# Fitting a minibinder to a TusA sulfurtransferase, swap by swap

A cysteine sits at the end of a loop, just before a proline opens a helix. It marks the middle of our site on a TusA family sulfurtransferase from Thermosulfurimonas, with a tyrosine, an arginine and two methionines close by.

The target: MKFVEKMQADVTVDLVYRMCPMHLLEPEEFLKELEVGQILEILTDYDGALEDIPAWCARKGQEFLGLKEDEGFFRFYIKKVRDTEKHPELKK

The starting binder, an 88-residue helical miniprotein: SPPAAIVEYLYRRFSRDELRDMFRTDIRHYREQKTSPEGVDRYIRYLRALGRPPPKSREEAAREFRAAMEEQERENERLLAYLDANDD

Predicted structure:
Amino acid sequence: MKFVEKMQADVTVDLVYRMCPMHLLEPEEFLKELEVGQILEILTDYDGALEDIPAWCARKGQEFLGLKEDEGFFRFYIKKVRDTEKHPELKK
Amino acid sequence: SPPAAIVEYLYRRFSRDELRDMFRTDIRHYREQKTSPEGVDRYIRYLRALGRPPPKSREEAAREFRAAMEEQERENERLLAYLDANDD
């Protein structure tokens, strides 16, 4: 597990106090709002994220920068390093 | 809308009945938690970690925590209502 100090992020998603199933939302939907090179911060008190978020980054080819433990929750940092797949534009 | 997008994502993993039960359970939890003294103490620590100005008193912290839990309750009520409206 890679631990870092708190980082500046372009988008912060706060999932603290979310219960099942709301705590299971994957980073993919949040990354759609970012450009390549930008950093997503996810706040969560769900312990399963310690395994789930790095595994998702590895599976989808995004960069897991690390996490910071805070008071009763975690701050996860993901750098978007490749575009999420966009809908193909239709040619007329 | 946020309810439609959230519910559509969750249908990939859960049935309608499962989601209904989860949202109902969550609503009950938030109703019970909003008067919890331990919940208020944790909420104060959470606000501090976010860099928020501390509430002026413990009484104000308790009011703010209650409002935050009620907002979570309302969000789950909206998700449940969305499920029921699309149940046909």

Every structure and binding verdict here comes from computation, not experiment. Each candidate applies three swaps to the binder and is compared with the running best, so no single swap can take sole credit or blame.

## 1. Good or bad for binding: L10→A/R42→F/E75→D?

Bad, by prediction. F42 settles against target V16, Y17 and G72, and A10 still reaches target P21. But the shorter D75 gives up the salt bridge to target R18, a loss that a new hydrogen bond from binder Q72 may not cover. The starting design remains the running best.

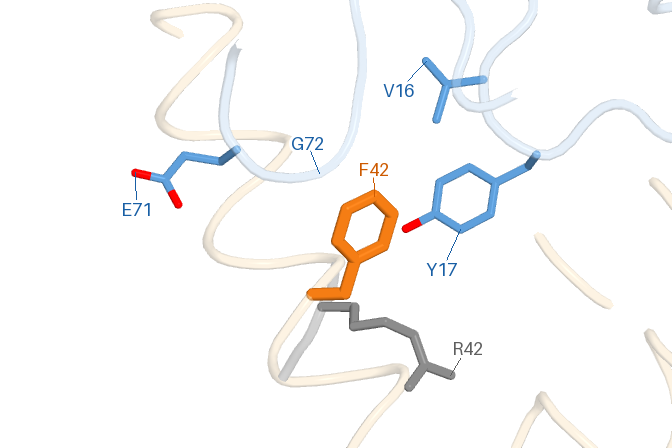
R42→F beside target V16, Y17, E71 and G72, with the old side chain gray, the new one orange and target residues blue. Dashes in these pictures mark polar contacts in a single prediction; only those that persist from model to model count as bonds in the text.

## 2. Is F14→I/D26→R/Q72→H harmful or helpful to the complex?

Harmful, the prediction says. R26 hydrogen-bonds to the backbone of target R18 and M19, and H72 also bonds to that arginine. However, position 14 and binder L10 and L19 all let go of target P21, while binder I6 leaves target M22. The polar gains probably cannot pay for so much nonpolar packing.

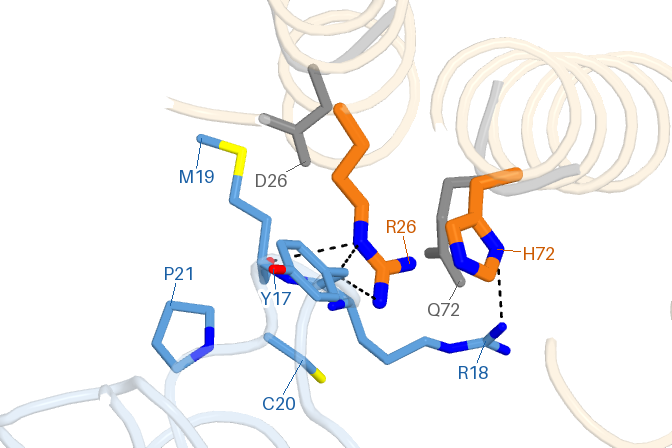
D26→R and Q72→H along target Y17 through P21.

## 3. How's binding affected by Y43→A/L50→F/E75→M?

Very negatively in the model, which finds no reliable pose. With no new contacts to read, we can only note what goes: a ring that rested on target Y17, and the charge that paired with target R18.

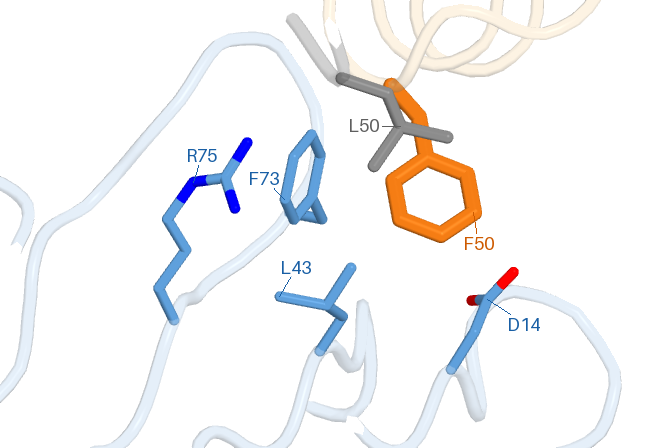
L50→F near target D14, L43, F73 and R75.

## 4. Is F14→V/Y46→Q/E75→D an upgrade?

No, a large predicted downgrade, again without a trustworthy pose. Binder F14 covered target P21 and L24, while Y46 hydrogen-bonded to target D14 and lay against V16, Y17 and F73. Removing both rings while shortening E75 plausibly weakens too many anchors at once.

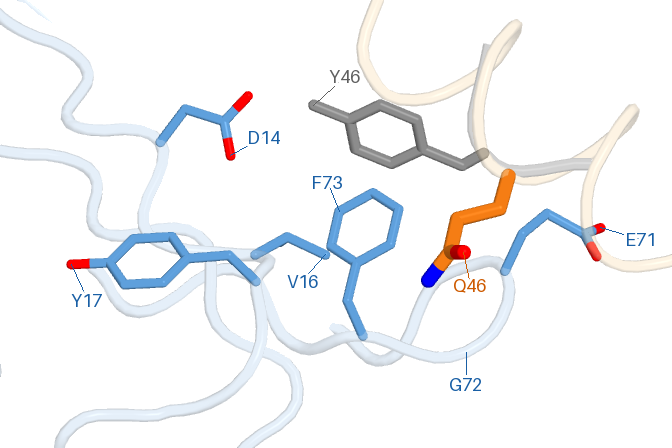
Y46→Q among target D14, V16, Y17 and F73.

## 5. How would you classify Y9→L/R13→Y/A49→L for affinity: enhancing, neutral or detrimental?

Enhancing, as computed. In helix 3, L49 extends alanine's contacts with target E71 and F73 to D70 and R75, and keeps the backbone hydrogen bond to the latter. Binder R42 also finds a salt bridge with target D45. These gains seem to outweigh helix 1 losing its bonds to target E26, with Y13 only grazing the surface. This becomes the running best.

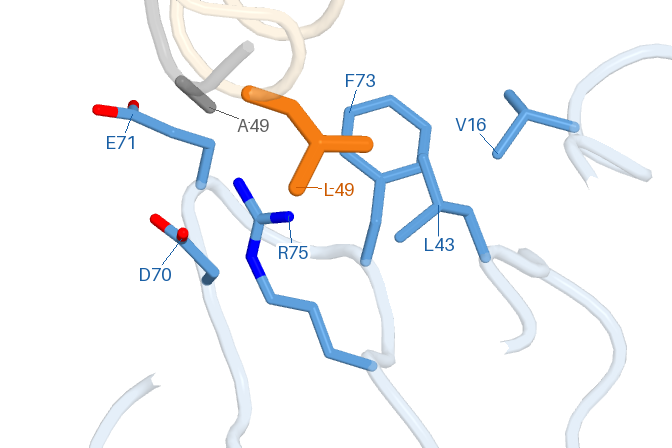
A49→L against target D70, E71, F73 and R75.

## 6. Is L19→K/R42→A/L50→V expected to enhance or reduce affinity?

Expected to reduce it sharply. A42 cannot pair with target D45 and scarcely reaches F73, which is the likeliest cost. K19 loses leucine's light touch on target P21, and V50 stays as marginal as its predecessor.

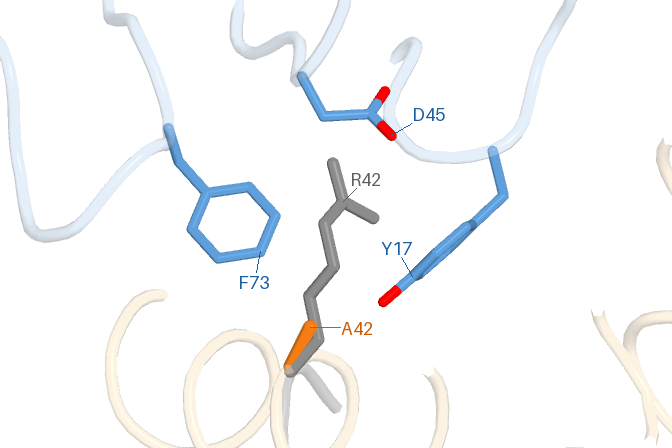
R42→A near target Y17, D45 and F73.

## 7. Good or bad for binding: L9→Y/F14→Y/Y46→L?

Very bad, in the prediction. Y9 gains a hydrogen bond to target E28 and Y14 reaches target C20, but the pose shifts. L46 keeps the packing on target V16, Y17 and F73 yet cannot hydrogen-bond to D14, suggesting that this position needs more than a greasy side chain.

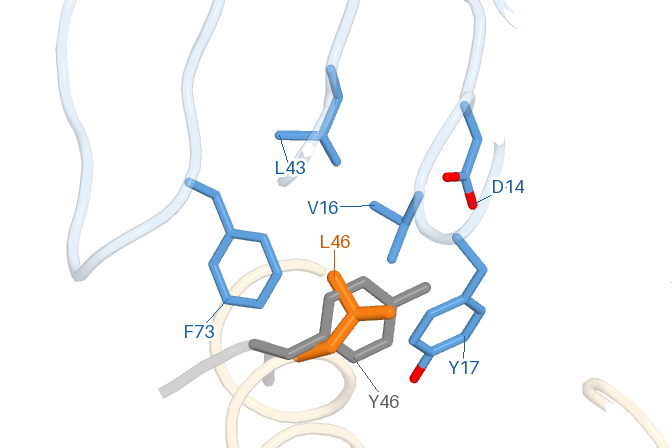
Y46→L facing target D14, V16, Y17 and F73.

## 8. Is E8→R/Y46→W/F65→L harmful or helpful to the complex?

Predicted to be very harmful, with no dependable pose. Binder E8 had no lasting target contact, so suspicion falls on the others. Tryptophan may be too bulky beside target D14, and L65 removes a ring that rested on target Y17.

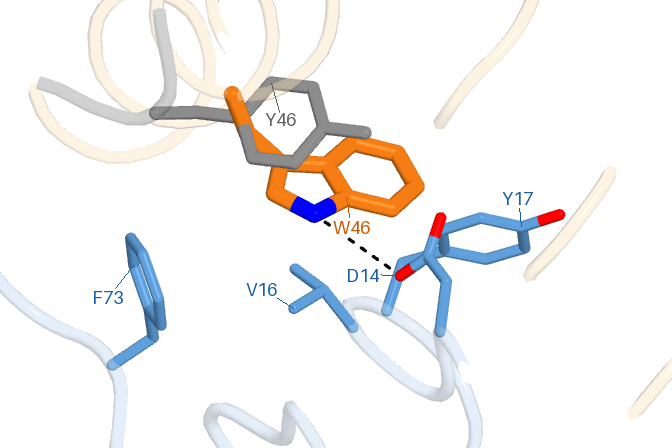
Y46→W beside target D14, V16, Y17 and F73.

## 9. How's binding affected by L9→F/R42→K/Y46→H?

Positively, according to the model. F9 spreads across target L24, L25 and E28. K42 preserves the salt bridge to target D45 and leans on Y17 and F73. H46 keeps the hydrogen bond to target D14, so a compact polar ring can apparently stand in for tyrosine. Although binder L49 loses its backbone bond to target R75, this is the new running best.

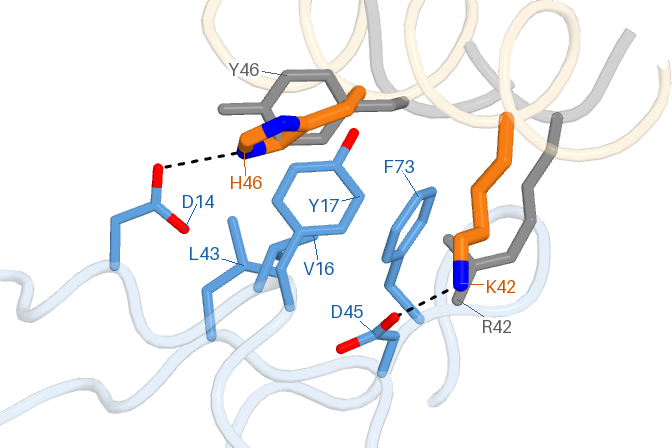
Y46→H and R42→K with target D14, V16, Y17, D45 and F73.

## 10. Is Y13→F/Y43→E/L49→Q an upgrade?

No, a steep downgrade by prediction. F13 lies against target W56 and R59 and E43 meets target Y17, but the polar Q49 only brushes target F73. The binder shifts, and its F14 and L19 come off target P21. Uncovering both nonpolar patches may explain the drop.

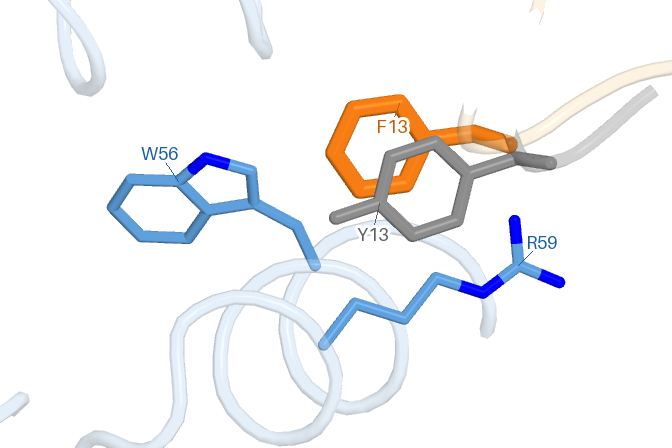
Y13→F near target W56 and R59, with the old binder laid onto the new pose.

## 11. How would you classify I6→V/L19→E/L49→H for affinity: enhancing, neutral or detrimental?

Strongly detrimental, as modelled. H49 packs against target E71 and F73 and restores the backbone bond to R75. Meanwhile V6 nearly loses target M22, E19 leaves target P21, and the pose moves. A charge seems a poor partner for that proline's nonpolar ring.

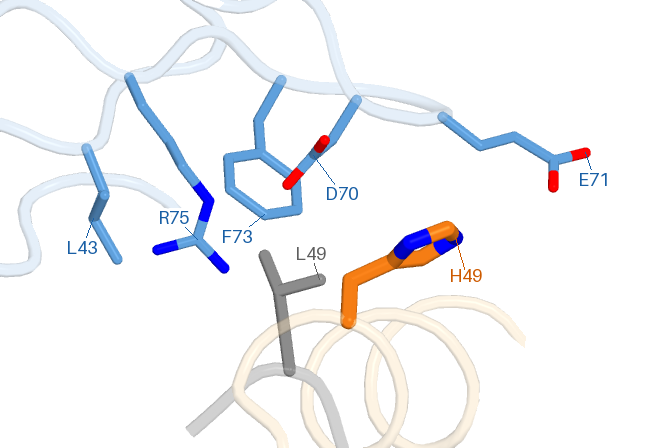
L49→H among target D70, E71, F73 and R75.

## 12. Is L50→H/F65→Y/M69→L expected to enhance or reduce affinity?

Expected to reduce it greatly. H50 gains a hydrogen bond to target D14 and packing on L43, while Y65 and L69 both stay on target Y17. The contacts do not explain this result.

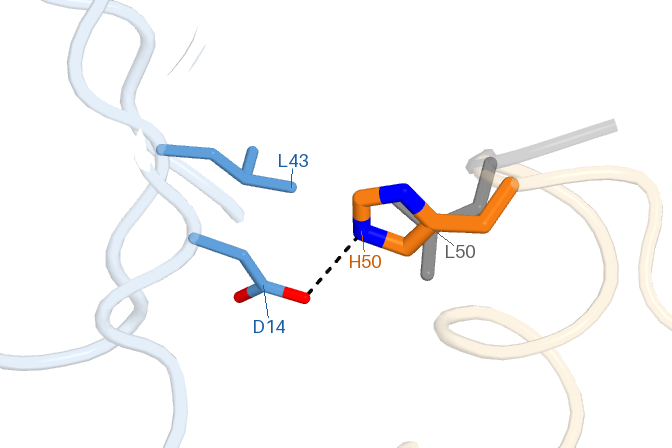
L50→H next to target D14 and L43.

## 13. Good or bad for binding: Y13→E/Y30→A/E75→Y?

Predicted to be very bad. E13 drops away from target L24 and R59. A30 loses both the hydrogen bond to target Y17's backbone and the packing on Y17 and M19. Y75 still touches target M22 but cannot form a salt bridge with R18. Each loss probably contributes.

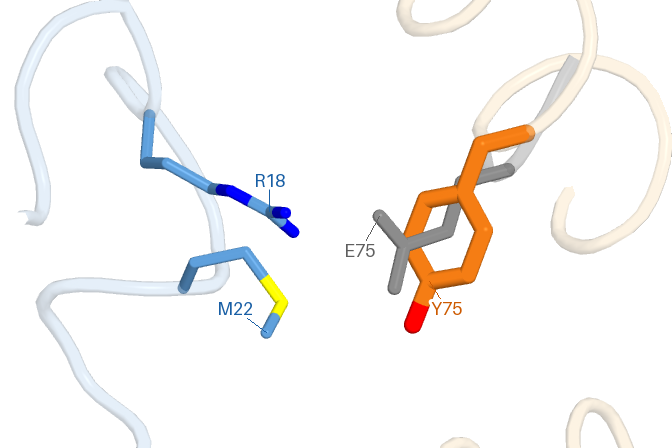
E75→Y beside target R18 and M22.

## 14. Is L10→V/Y13→E/Y30→Q harmful or helpful to the complex?

Very harmful, as computed. This time E13 forms a salt bridge with target R59. But V10 trades target P21 for L25, Q30 hardly reaches target Y17, and binder F9 and F14 leave target L24. One ion pair seems a poor substitute for all that packing.

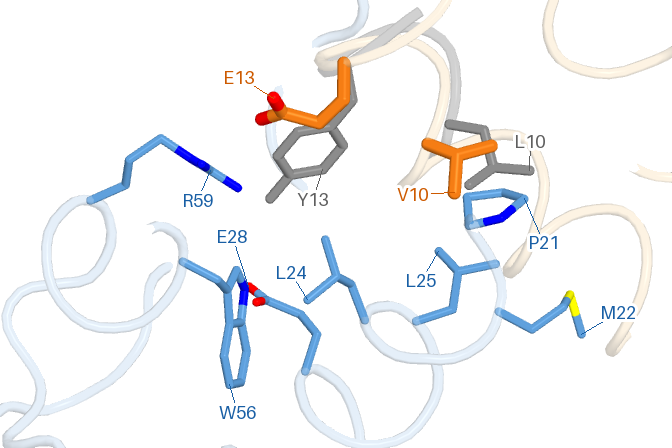
L10→V and Y13→E with target P21, L24, L25 and R59.

## 15. How's binding affected by F23→S/Y30→F/K42→Q?

Very negatively, in that no convincing pose is predicted. The swaps remove a ring from target P21, the hydroxyl that likely bonded to target Y17's backbone, and the charge facing target D45. Any of them could matter.

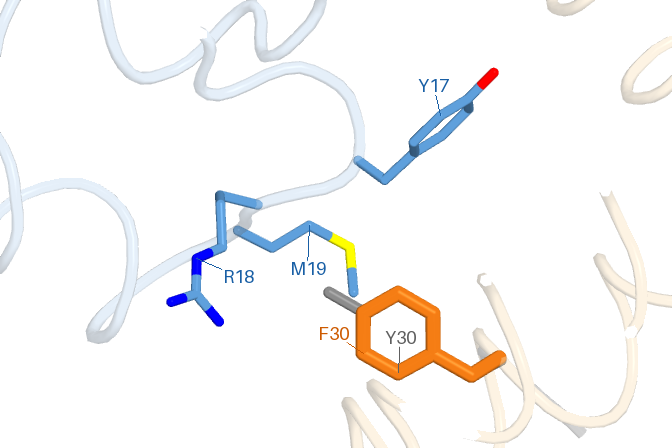
Y30→F near target Y17, R18 and M19, with the variant laid onto the earlier design's pose.

## 16. Is L10→F/E75→F/N76→F an upgrade?

No, a major predicted downgrade. All three rings reach target M22, but the salt bridge to target R18 disappears and binder F9 loses target L24 and E28. Piling aromatics onto one methionine apparently does not compensate.

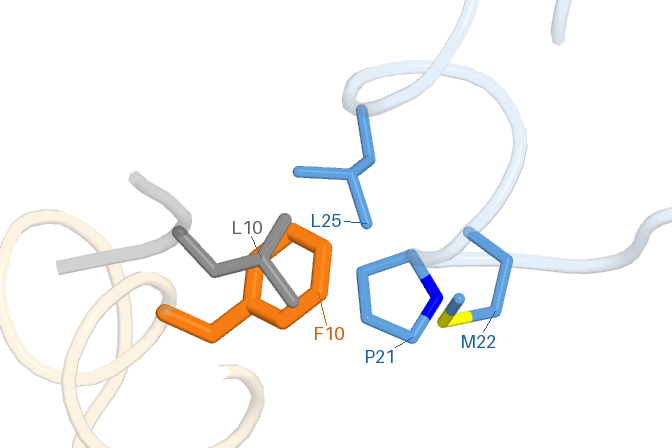
L10→F beside target P21, M22 and L25.

## 17. How would you classify M22→R/Q33→E/A68→I for affinity: enhancing, neutral or detrimental?

Enhancing, by prediction. I68 reaches target Y17, which alanine did not, adding nonpolar surface against the ring. R22 keeps target C20 but releases P21, and E33 makes no lasting contact. Binder Y13 also gains a hydrogen bond to target E28 and packing on W56. The added packing may explain why this becomes the running best.

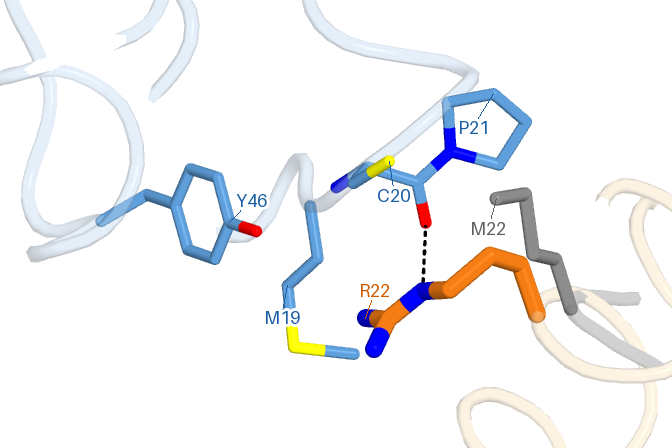
Binder M22→R near target M19, C20, P21 and Y46.

## What this target wants

Candidate 17 is the best overall, and is predicted to bind far better than the start. It carries Y9→F/R13→Y/M22→R/Q33→E/R42→K/Y46→H/A49→L/A68→I.

Its sequence: SPPAAIVEFLYRYFSRDELRDRFRTDIRHYREEKTSPEGVDKYIRHLRLLGRPPPKSREEAAREFRAIMEEQERENERLLAYLDANDD

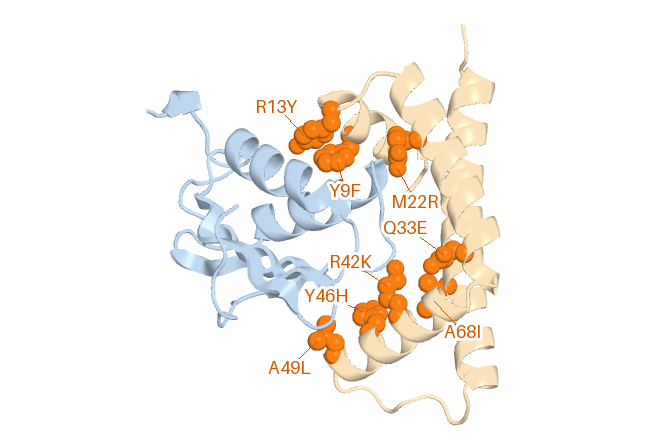
The final complex, with the target pale blue, the binder pale orange and side chains that differ from the start as orange spheres.

The predictions favor nonpolar cover for target P21, M22, L24 and L25, supplied by binder I6, F9, L10, F14, L19 and F23, with Y13 extending toward target W56 and R59. They also favor surrounding target Y17, using binder F65, I68 and M69 for packing and Y30 for a hydrogen bond to its backbone.

Around target F73, the preferred arrangement is a leucine at binder position 49, a positive side chain at 42 to pair with target D45, and histidine or tyrosine at 46 to hydrogen-bond to target D14. Glutamate at binder position 75 suits target R18, and every candidate that replaces it fares worse.

With the caveat that no swap is tested alone, the predictions argue against charges at binder position 19, acid at 13, replacing F14 or Y30, and heaping rings onto target M22. Above all, they disfavor gaining a polar contact at the expense of the packing around target P21.